Mutations on a three-helix minibinder against a histidine phosphatase

The target is a histidine phosphatase from Psychromicrobium, shown here as a sequence that may be one domain of the protein.

Target sequence: MRLILIRHGQTPSNVRRLLDTAMPGPALTDLGSEQARALVPALADQPLDAIYSSVALRAQQTAQPLADERSLELQVREGVREIAAGELEMAGDLASIKKYLTVVFGWVVGQPELRMPGGETGTEVLERFDEVVQEALDAGHRSAAIISHGAMIRIWAASRAANADLQNPQQYDLSNTGVVILDYDNPDDNDDAARPWRLVSWTAEPAGGPSLADSKHDGPDLEGLSAEEN

Starting minibinder sequence: MSLEELKKELEKIYKEAIEEAKENSDTEEDRKKNEYLAKVISEEYEKAKKSKDKKEVVDAYIRILKIGLYIKLKSRAIKERR

This is the structural model for those sequences.
Amino acid sequence: MRLILIRHGQTPSNVRRLLDTAMPGPALTDLGSEQARALVPALADQPLDAIYSSVALRAQQTAQPLADERSLELQVREGVREIAAGELEMAGDLASIKKYLTVVFGWVVGQPELRMPGGETGTEVLERFDEVVQEALDAGHRSAAIISHGAMIRIWAASRAANADLQNPQQYDLSNTGVVILDYDNPDDNDDAARPWRLVSWTAEPAGGPSLADSKHDGPDLEGLSAEEN
Amino acid sequence: MSLEELKKELEKIYKEAIEEAKENSDTEEDRKKNEYLAKVISEEYEKAKKSKDKKEVVDAYIRILKIGLYIKLKSRAIKERR
Repeated sequence: MRLILIRHGQTPSNVRRLLDTAMPGPALTDLGSEQARALVPALADQPLDAIYSSVALRAQQTAQPLADERSLELQVREGVREIAAGELEMAGDLASIKKYLTVVFGWVVGQPELRMPGGETGTEVLERFDEVVQEALDAGHRSAAIISHGAMIRIWAASRAANADLQNPQQYDLSNTGVVILDYDNPDDNDDAARPWRLVSWTAEPAGGPSLADSKHDGPDLEGLSAEEN
Repeated sequence: MSLEELKKELEKIYKEAIEEAKENSDTEEDRKKNEYLAKVISEEYEKAKKSKDKKEVVDAYIRILKIGLYIKLKSRAIKERR
């Protein structure tokens, strides 16, 4: 199966730091809506059998133009929601950022039992995303899209794709409507059965092109961590 | 934090990340990868060092922190499996 992971379009929370724990959360900005519509031509060469979305309004709105174009019903799933930063969501000092990154990187390097303070463990986070991916595999889809969140996509791909690496500078950022494509690599045919996916491409910039970027509000993805009130 | 205080923290994390890249190069593959990463870190640092924009300095700090921290944690995890 081919898996196409897409970060949701821009929201006011991305322009200003707002808590992502409120569901359904903020709607897309006008730029975010343009980014979402631009997915249609940007992915025209990609066949899709299914489209899944996070429960967040911003993710559903991002997925909807593509779902409409392909005549696919949008399948909303809680499992692909963002990583909650727990007690660190309101903290934006450099020490809190390091603590957040130490936990999420710890999950990727073999400590999935580490708990985000006031939040989830890596096992809980990765397994809820795995369940949605497994649903798509069990349905026999040859290709599926999942509209999810920046930190969730990066941590899941780094944990489950044999050739994904958080040390790669091109994988540090994933802007709004950035796209990650993976192919399922049969565990019997690869050296790492725990990482059965193969990274095909990582498009960190908006899939609709650089004119849809917002360099003033783009930056390292730390959803759930903010030092500044906007 | 003032711009000057942020730049002091930037320099500190830059030096730590470069040291992690040097000390965690046990294989030729790791050496080549970490040499490339050290170049990326240095380019981010030099650009941010000249910046008058706090946002650019913080963004560079976070990127350099991510690189250096992951090198450290990955190396520690490998050693603990031995």

The structures and effects described here are all computed, not measured: they are plausible predictions from a structural model, and none has been verified.

The first variant carried I67V on helix 3 of the binder, and it is predicted to be helpful, so it became the running best. Ile67 packed against Tyr172, in a loop of the target, and Val67 does the same with one carbon less. The contacts therefore don't explain the gain, though the slightly smaller side chain may simply fit better beside the tyrosine ring.

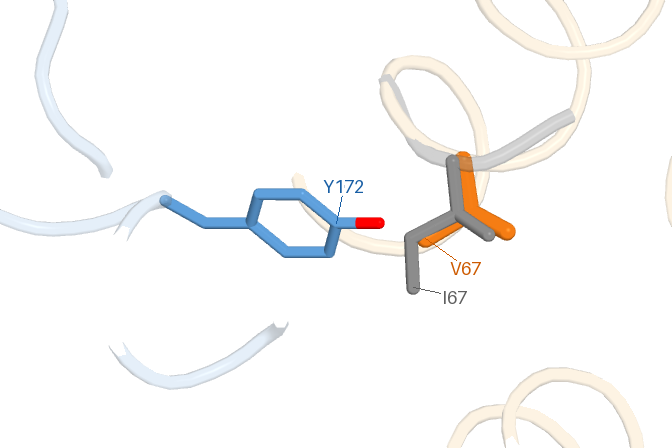
Close-up of I67V, with the old side chain in gray, the new one in orange and the target's Tyr172 in blue. Each close-up shows one of several predicted models, with close polar atoms joined by dashes; only those that persist from model to model count as bonds in the text.

L69A, two residues further along helix 3, ranks far lower than the running best and was dropped. Leu69 packed on Leu101, Thr102 and Phe105, all on a helix of the target, while Ala69 keeps no steady contact with it. The binder's Tyr70 also lost its packing on the target's Val108. The likely reason is size: alanine is too short to fill the space leucine occupied.

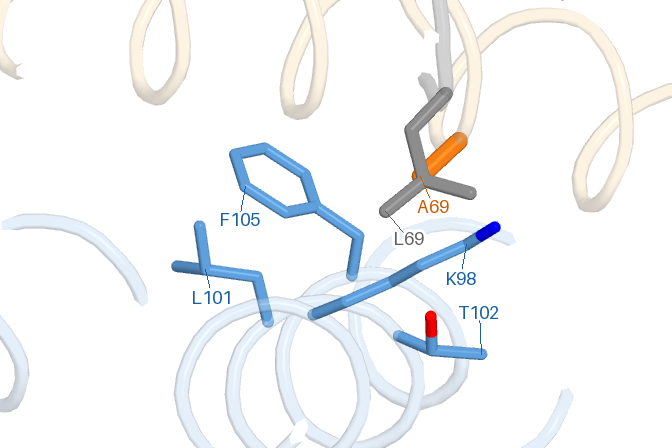
Close-up of L69A, with the target's Lys98, Leu101, Thr102 and Phe105.

K55D, near the start of helix 3, is predicted to be harmful, and the running best stayed as it was. The Lys55 side chain hydrogen-bonded to the backbone of the target's Lys216 and packed on Lys216 and His217, despite sitting close to the like-charged Arg17. Asp55 has only a marginal contact with Arg17. Asp53 of the binder picked up a salt bridge with Lys216, but Asp59 and Arg63 lost their packing on the target's Pro220, and Leu69 lost Phe105. The shorter aspartate probably cannot replace what the long lysine reached.

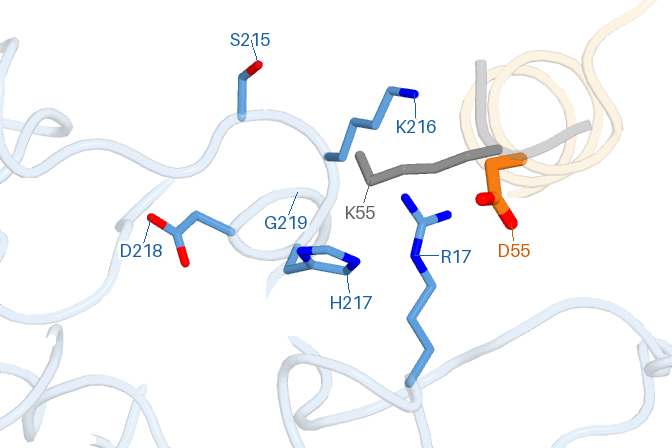
Close-up of K55D, with the target's Arg17, Ser215, Lys216, His217, Asp218 and Gly219.

D59N, one helical turn on, is predicted to be harmless, neither better nor worse than the running best, and it was not carried forward. Asp59 made a salt bridge with the target's Arg17 and packed on Pro220. Asn59 has no charge, but it hydrogen-bonds to Arg17 and keeps the proline contact. One polar link seems to have stood in for the other.

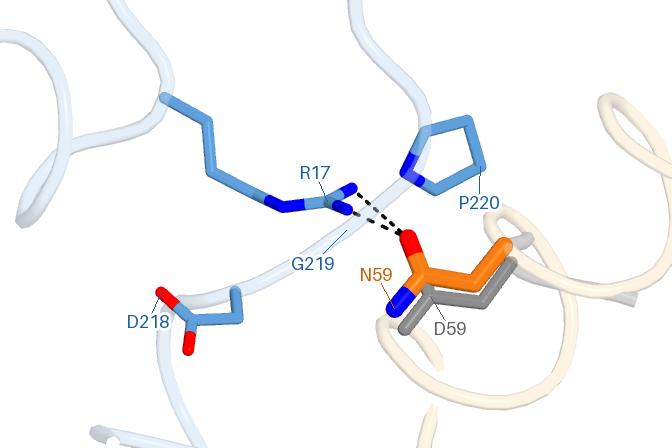
Close-up of D59N, with the target's Arg17, Asp218, Gly219 and Pro220.

V58T, next door on the same helix, made no real difference to the ranking, and the running best was kept. Val58 packed on the target's Ala227, a contact that Thr58 does not hold. Since losing it cost nothing in the calculation, that contact probably contributed little.

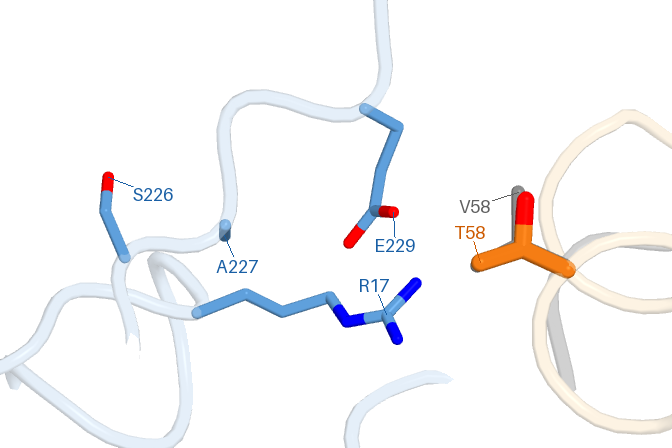
Close-up of V58T, with the target's Arg17, Ser226, Ala227 and Glu229.

D59I returned to position 59 with a greasy side chain, and the calculation disfavored it, so Asp59 remained. Ile59 packs on the target's Gly219 and Pro220, one more packing contact than Asp59 had, but the salt bridge with Arg17 is gone. Tyr70 of the binder also lost Val108. A side chain that cannot offer a polar group may be a poor match for a spot so close to an arginine.

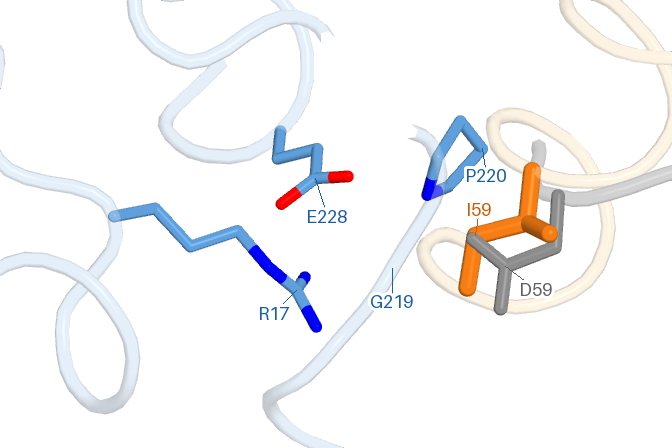
Close-up of D59I, with the target's Arg17, Gly219, Pro220 and Glu228.

S75A, further down helix 3, ranks level with the running best and was not adopted. Neither Ser75 nor Ala75 has a steady contact with the target, which fits the lack of any effect.

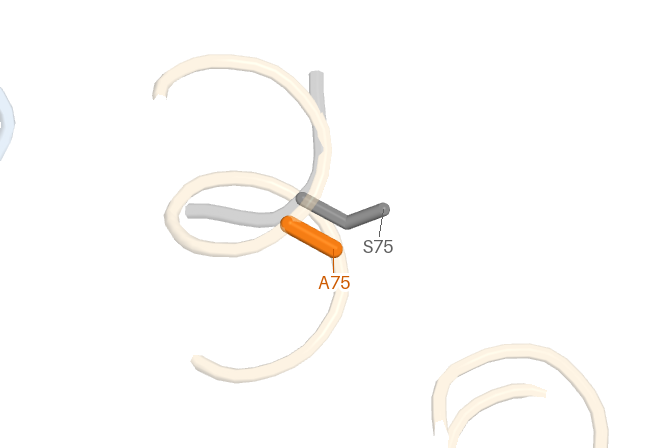
Close-up of S75A, where no target residue is close enough to be drawn.

I71L, also on helix 3, is another change predicted to be harmless, and Ile71 was retained. Ile71 had only a glancing contact with the target's Gln167, whereas Leu71 packs on it properly, and Leu37 on the binder's helix 2 gained a contact with Tyr172. These additions brought no predicted benefit, perhaps because the two side chains are so alike in size and greasiness.

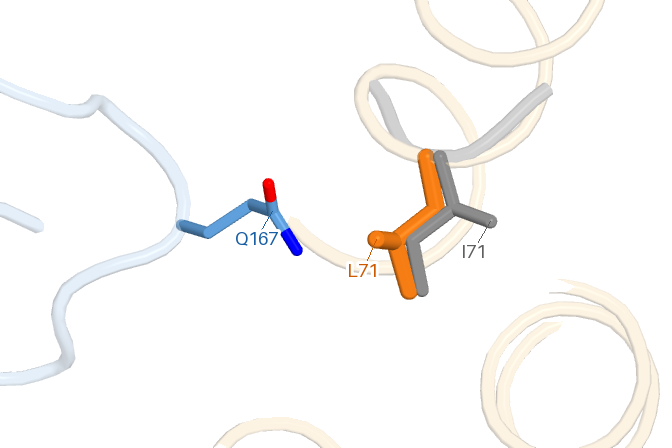
Close-up of I71L, with the target's Gln167.

The next variant combined E9Q on helix 1, K33R on helix 2, and K55R and I71F on helix 3. Together they rank far lower, and none was carried forward. Gln9 still packs on the target's Leu94. Arg33 swaps the salt bridge that Lys33 made with Asp165 for a hydrogen bond to Gln167 and packing on it. The Arg55 side chain hydrogen-bonds to the backbones of Val15 and Lys216, and Phe71 has no steady contact. The whole binder shifted, and Arg63 lost its salt bridge with the target's Asp173. With four mutations made at once, the harm can't be assigned to any one of them.

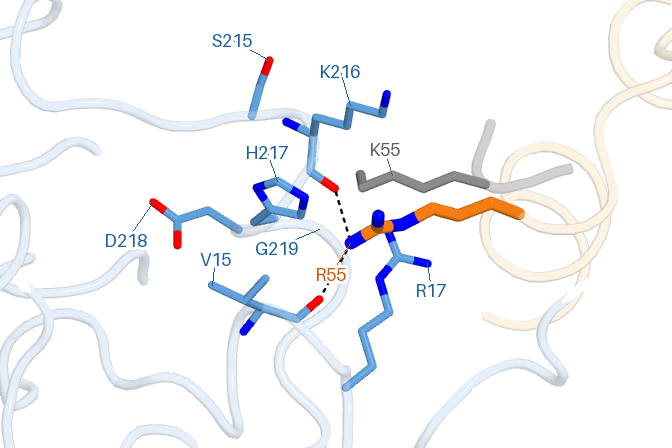
Close-up of K55R, with the target's Val15, Arg17, Ser215, Lys216, His217, Asp218 and Gly219.

E9M, on helix 1, is predicted to be strongly harmful, and Glu9 was kept. Both Glu9 and Met9 pack on Leu94, on a helix of the target, so the contacts don't explain so large a drop. The obvious difference is the lost negative charge, but nothing in the model shows what that charge was doing.

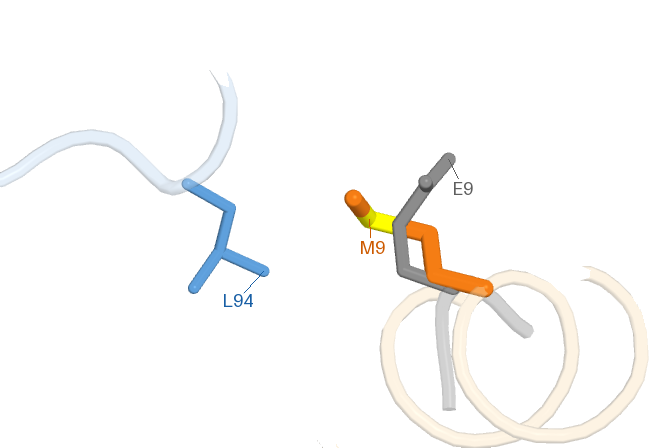
Close-up of E9M, with the target's Leu94.

L37M, on helix 2, neither gained nor lost ground, and the running best did not change. Leu37 packed on the target's Gln167 and Pro169; Met37 keeps Pro169 and exchanges Gln167 for Tyr172. Around it, Asn34 of the binder gained a hydrogen bond to Gln167, and Arg63 packed on Tyr172. One flexible greasy side chain seems to do about as well as the other here.

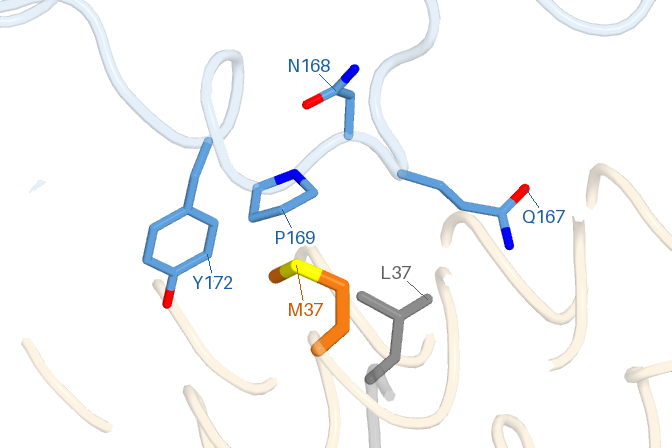
Close-up of L37M, with the target's Gln167, Asn168, Pro169 and Tyr172.

L73R, on helix 3, is heavily disfavored by the calculation and was set aside. Leu73 packed on the target's Phe105, while Arg73 turns to Val109. Tyr70 and Ala77 of the binder both lost their own packing on Val109, and new contacts from Leu6 to Leu94 and from Lys66 to Pro169 did not make up for it. A charged side chain is probably costly to bury among greasy residues.

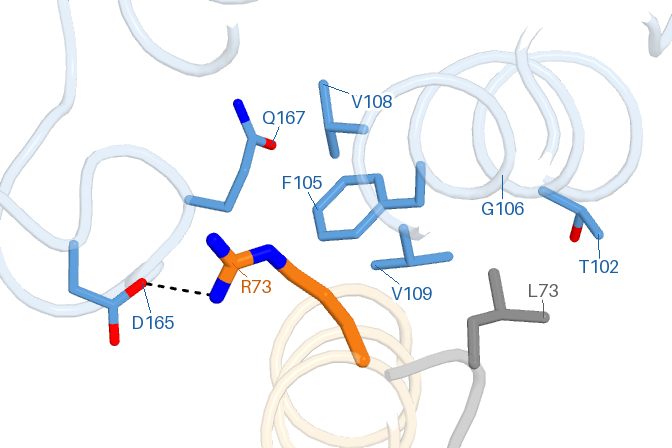
Close-up of L73R, with the target's Thr102, Phe105, Gly106, Val108, Val109, Asp165 and Gln167.

A77L, one turn further along, ranks lower than the running best, and Ala77 stayed. Ala77 packed on the target's Val109, but Leu77 sits against Gly110 instead. Tyr70 lost both Val108 and Val109, and Leu37 lost Gln167, although Leu73 gained Val109 and the Lys66 side chain gained a hydrogen bond to the backbone of Asp221. The bulkier leucine may be crowding its neighbors.

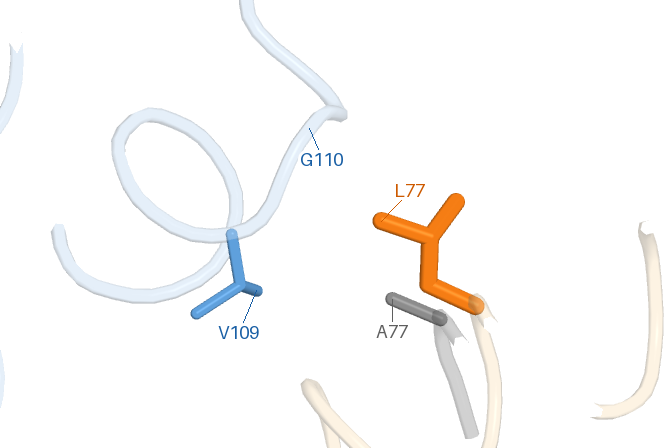
Close-up of A77L, with the target's Val109 and Gly110.

K33N, on helix 2, is predicted to be very harmful and was not kept. Lys33 made a salt bridge with Asp165, in a loop of the target, and Asn33 makes no steady contact at all. Tyr70 gained a hydrogen bond to Asp165 but lost its packing on Val108 and Val109. The missing positive charge opposite an aspartate is the likeliest cause.

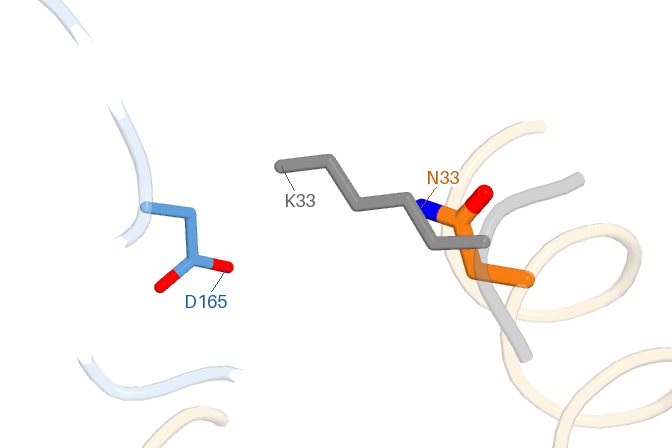
Close-up of K33N, with the target's Asp165.

The next variant joined K7L on helix 1 with V58T, D59N and R76E on helix 3. The set is predicted to be helpful, and all four mutations entered the running best beside Val67. The contacts don't explain it: residues 7 and 76 have no steady contact before or after, Thr58 loses Ala227, and Asn59 keeps Pro220 but no longer touches Arg17. V58T and D59N had each been neutral alone, while K7L and R76E were never tested separately, so the source of the gain stays open.

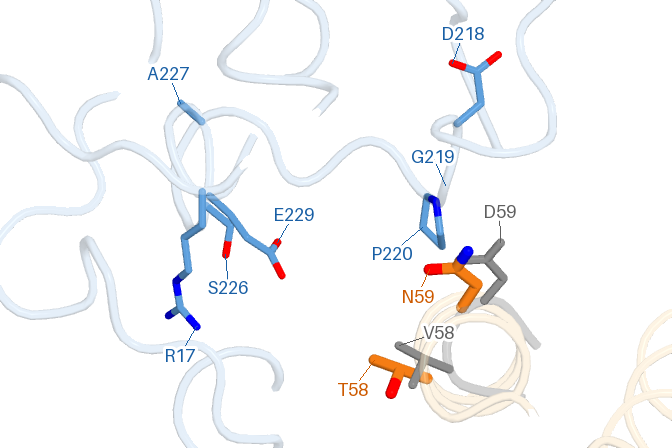
Close-up of D59N and V58T, with the target's Arg17, Asp218, Gly219, Pro220, Ser226, Ala227 and Glu229.

K66E, V67I, L69E and I71V, all on helix 3, were then made together. This variant ranks far below the running best, which was left alone. Glu66 turned a like-charge approach to the target's Arg154 into a salt bridge and still packed on Leu101 and Phe105. Glu69 lost Thr102 and Phe105, keeping Leu101 and adding Lys98. Ile67 and Val71 held the contacts of the residues they replaced. A charge placed where leucine packed on greasy residues is a plausible culprit, but the mutations were not separated.

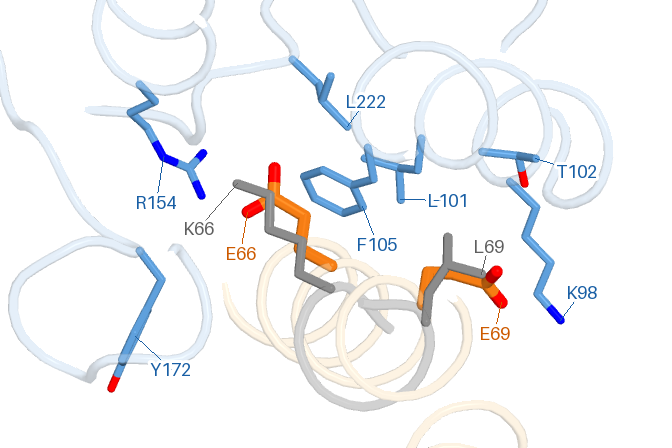
Close-up of K66E and L69E, with the target's Lys98, Leu101, Thr102, Phe105, Arg154, Tyr172 and Leu222.

K55D was tried again, now on the updated running best, and is predicted to be strongly harmful; Lys55 was retained. This time Asp55 does form a salt bridge with the target's Arg17, and Asp53 forms one with Lys216. Still, the hydrogen bond from Lys55 to the backbone of Lys216 is gone, as are the contacts of Asn59 with Pro220, Ile62 with Leu222 and Tyr70 with Val108. The new ion pairs apparently do not repay those losses.

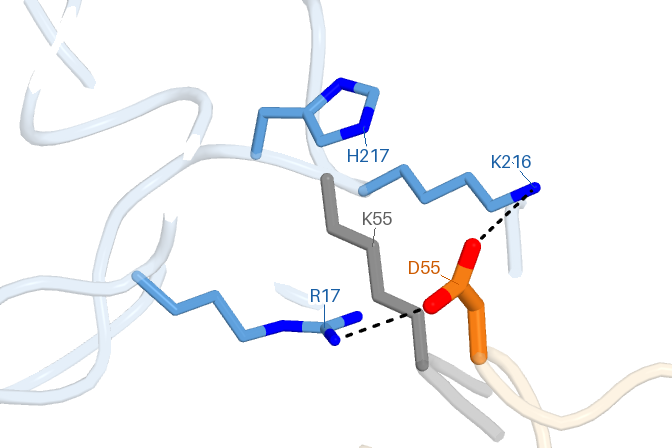
Close-up of K55D on the updated running best, with the target's Arg17, Lys216 and His217.

The best design overall is therefore the starting minibinder with K7L, V58T, D59N, I67V and R76E. It ranks far higher than the start, and its interface is predicted with confidence.

Final minibinder sequence: MSLEELLKELEKIYKEAIEEAKENSDTEEDRKKNEYLAKVISEEYEKAKKSKDKKEVTNAYIRILKVGLYIKLKSEAIKERR

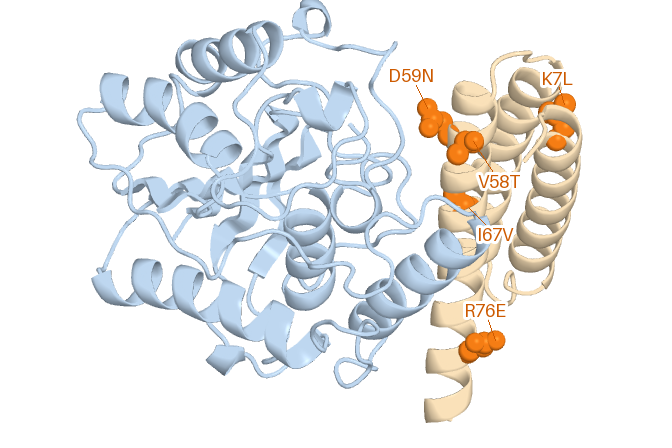
The whole final complex, with the target in pale blue, the binder in pale orange and the side chains that differ from the start as orange spheres.

Taken together, the predictions favor a binder whose third helix lays a greasy face on the target helix around Leu101, Phe105 and Val109. Position 69 wants leucine, since alanine was far worse, and glutamate fared badly too, though only in company. Position 73 wants leucine rather than arginine, and position 77 a small alanine. Tyr70 touches Phe105, Val108, Val109, Leu166 and Gln167, but was never mutated. Valine is favored over isoleucine at 67, beside Tyr172.

Around that face, the target's loops call for well-placed charge and polarity. Lys33 should keep its positive charge opposite Asp165; whether arginine would serve is unresolved. Lys74 also pairs with Asp165, and Arg63 with Asp173, though neither was tested. Lys55 should stay long enough to reach the backbone of Lys216, and aspartate there is best avoided. Position 59 accepts aspartate or asparagine but not isoleucine. On helix 1, Glu9 is preferred to methionine, for reasons the contacts leave unclear.

Other positions look forgiving: 37 takes leucine or methionine, 71 isoleucine or leucine, 58 valine or threonine, and 75 serine or alanine. What to avoid is shortening or charging the greasy core, crowding position 77, and giving up lysines that reach the target's loops.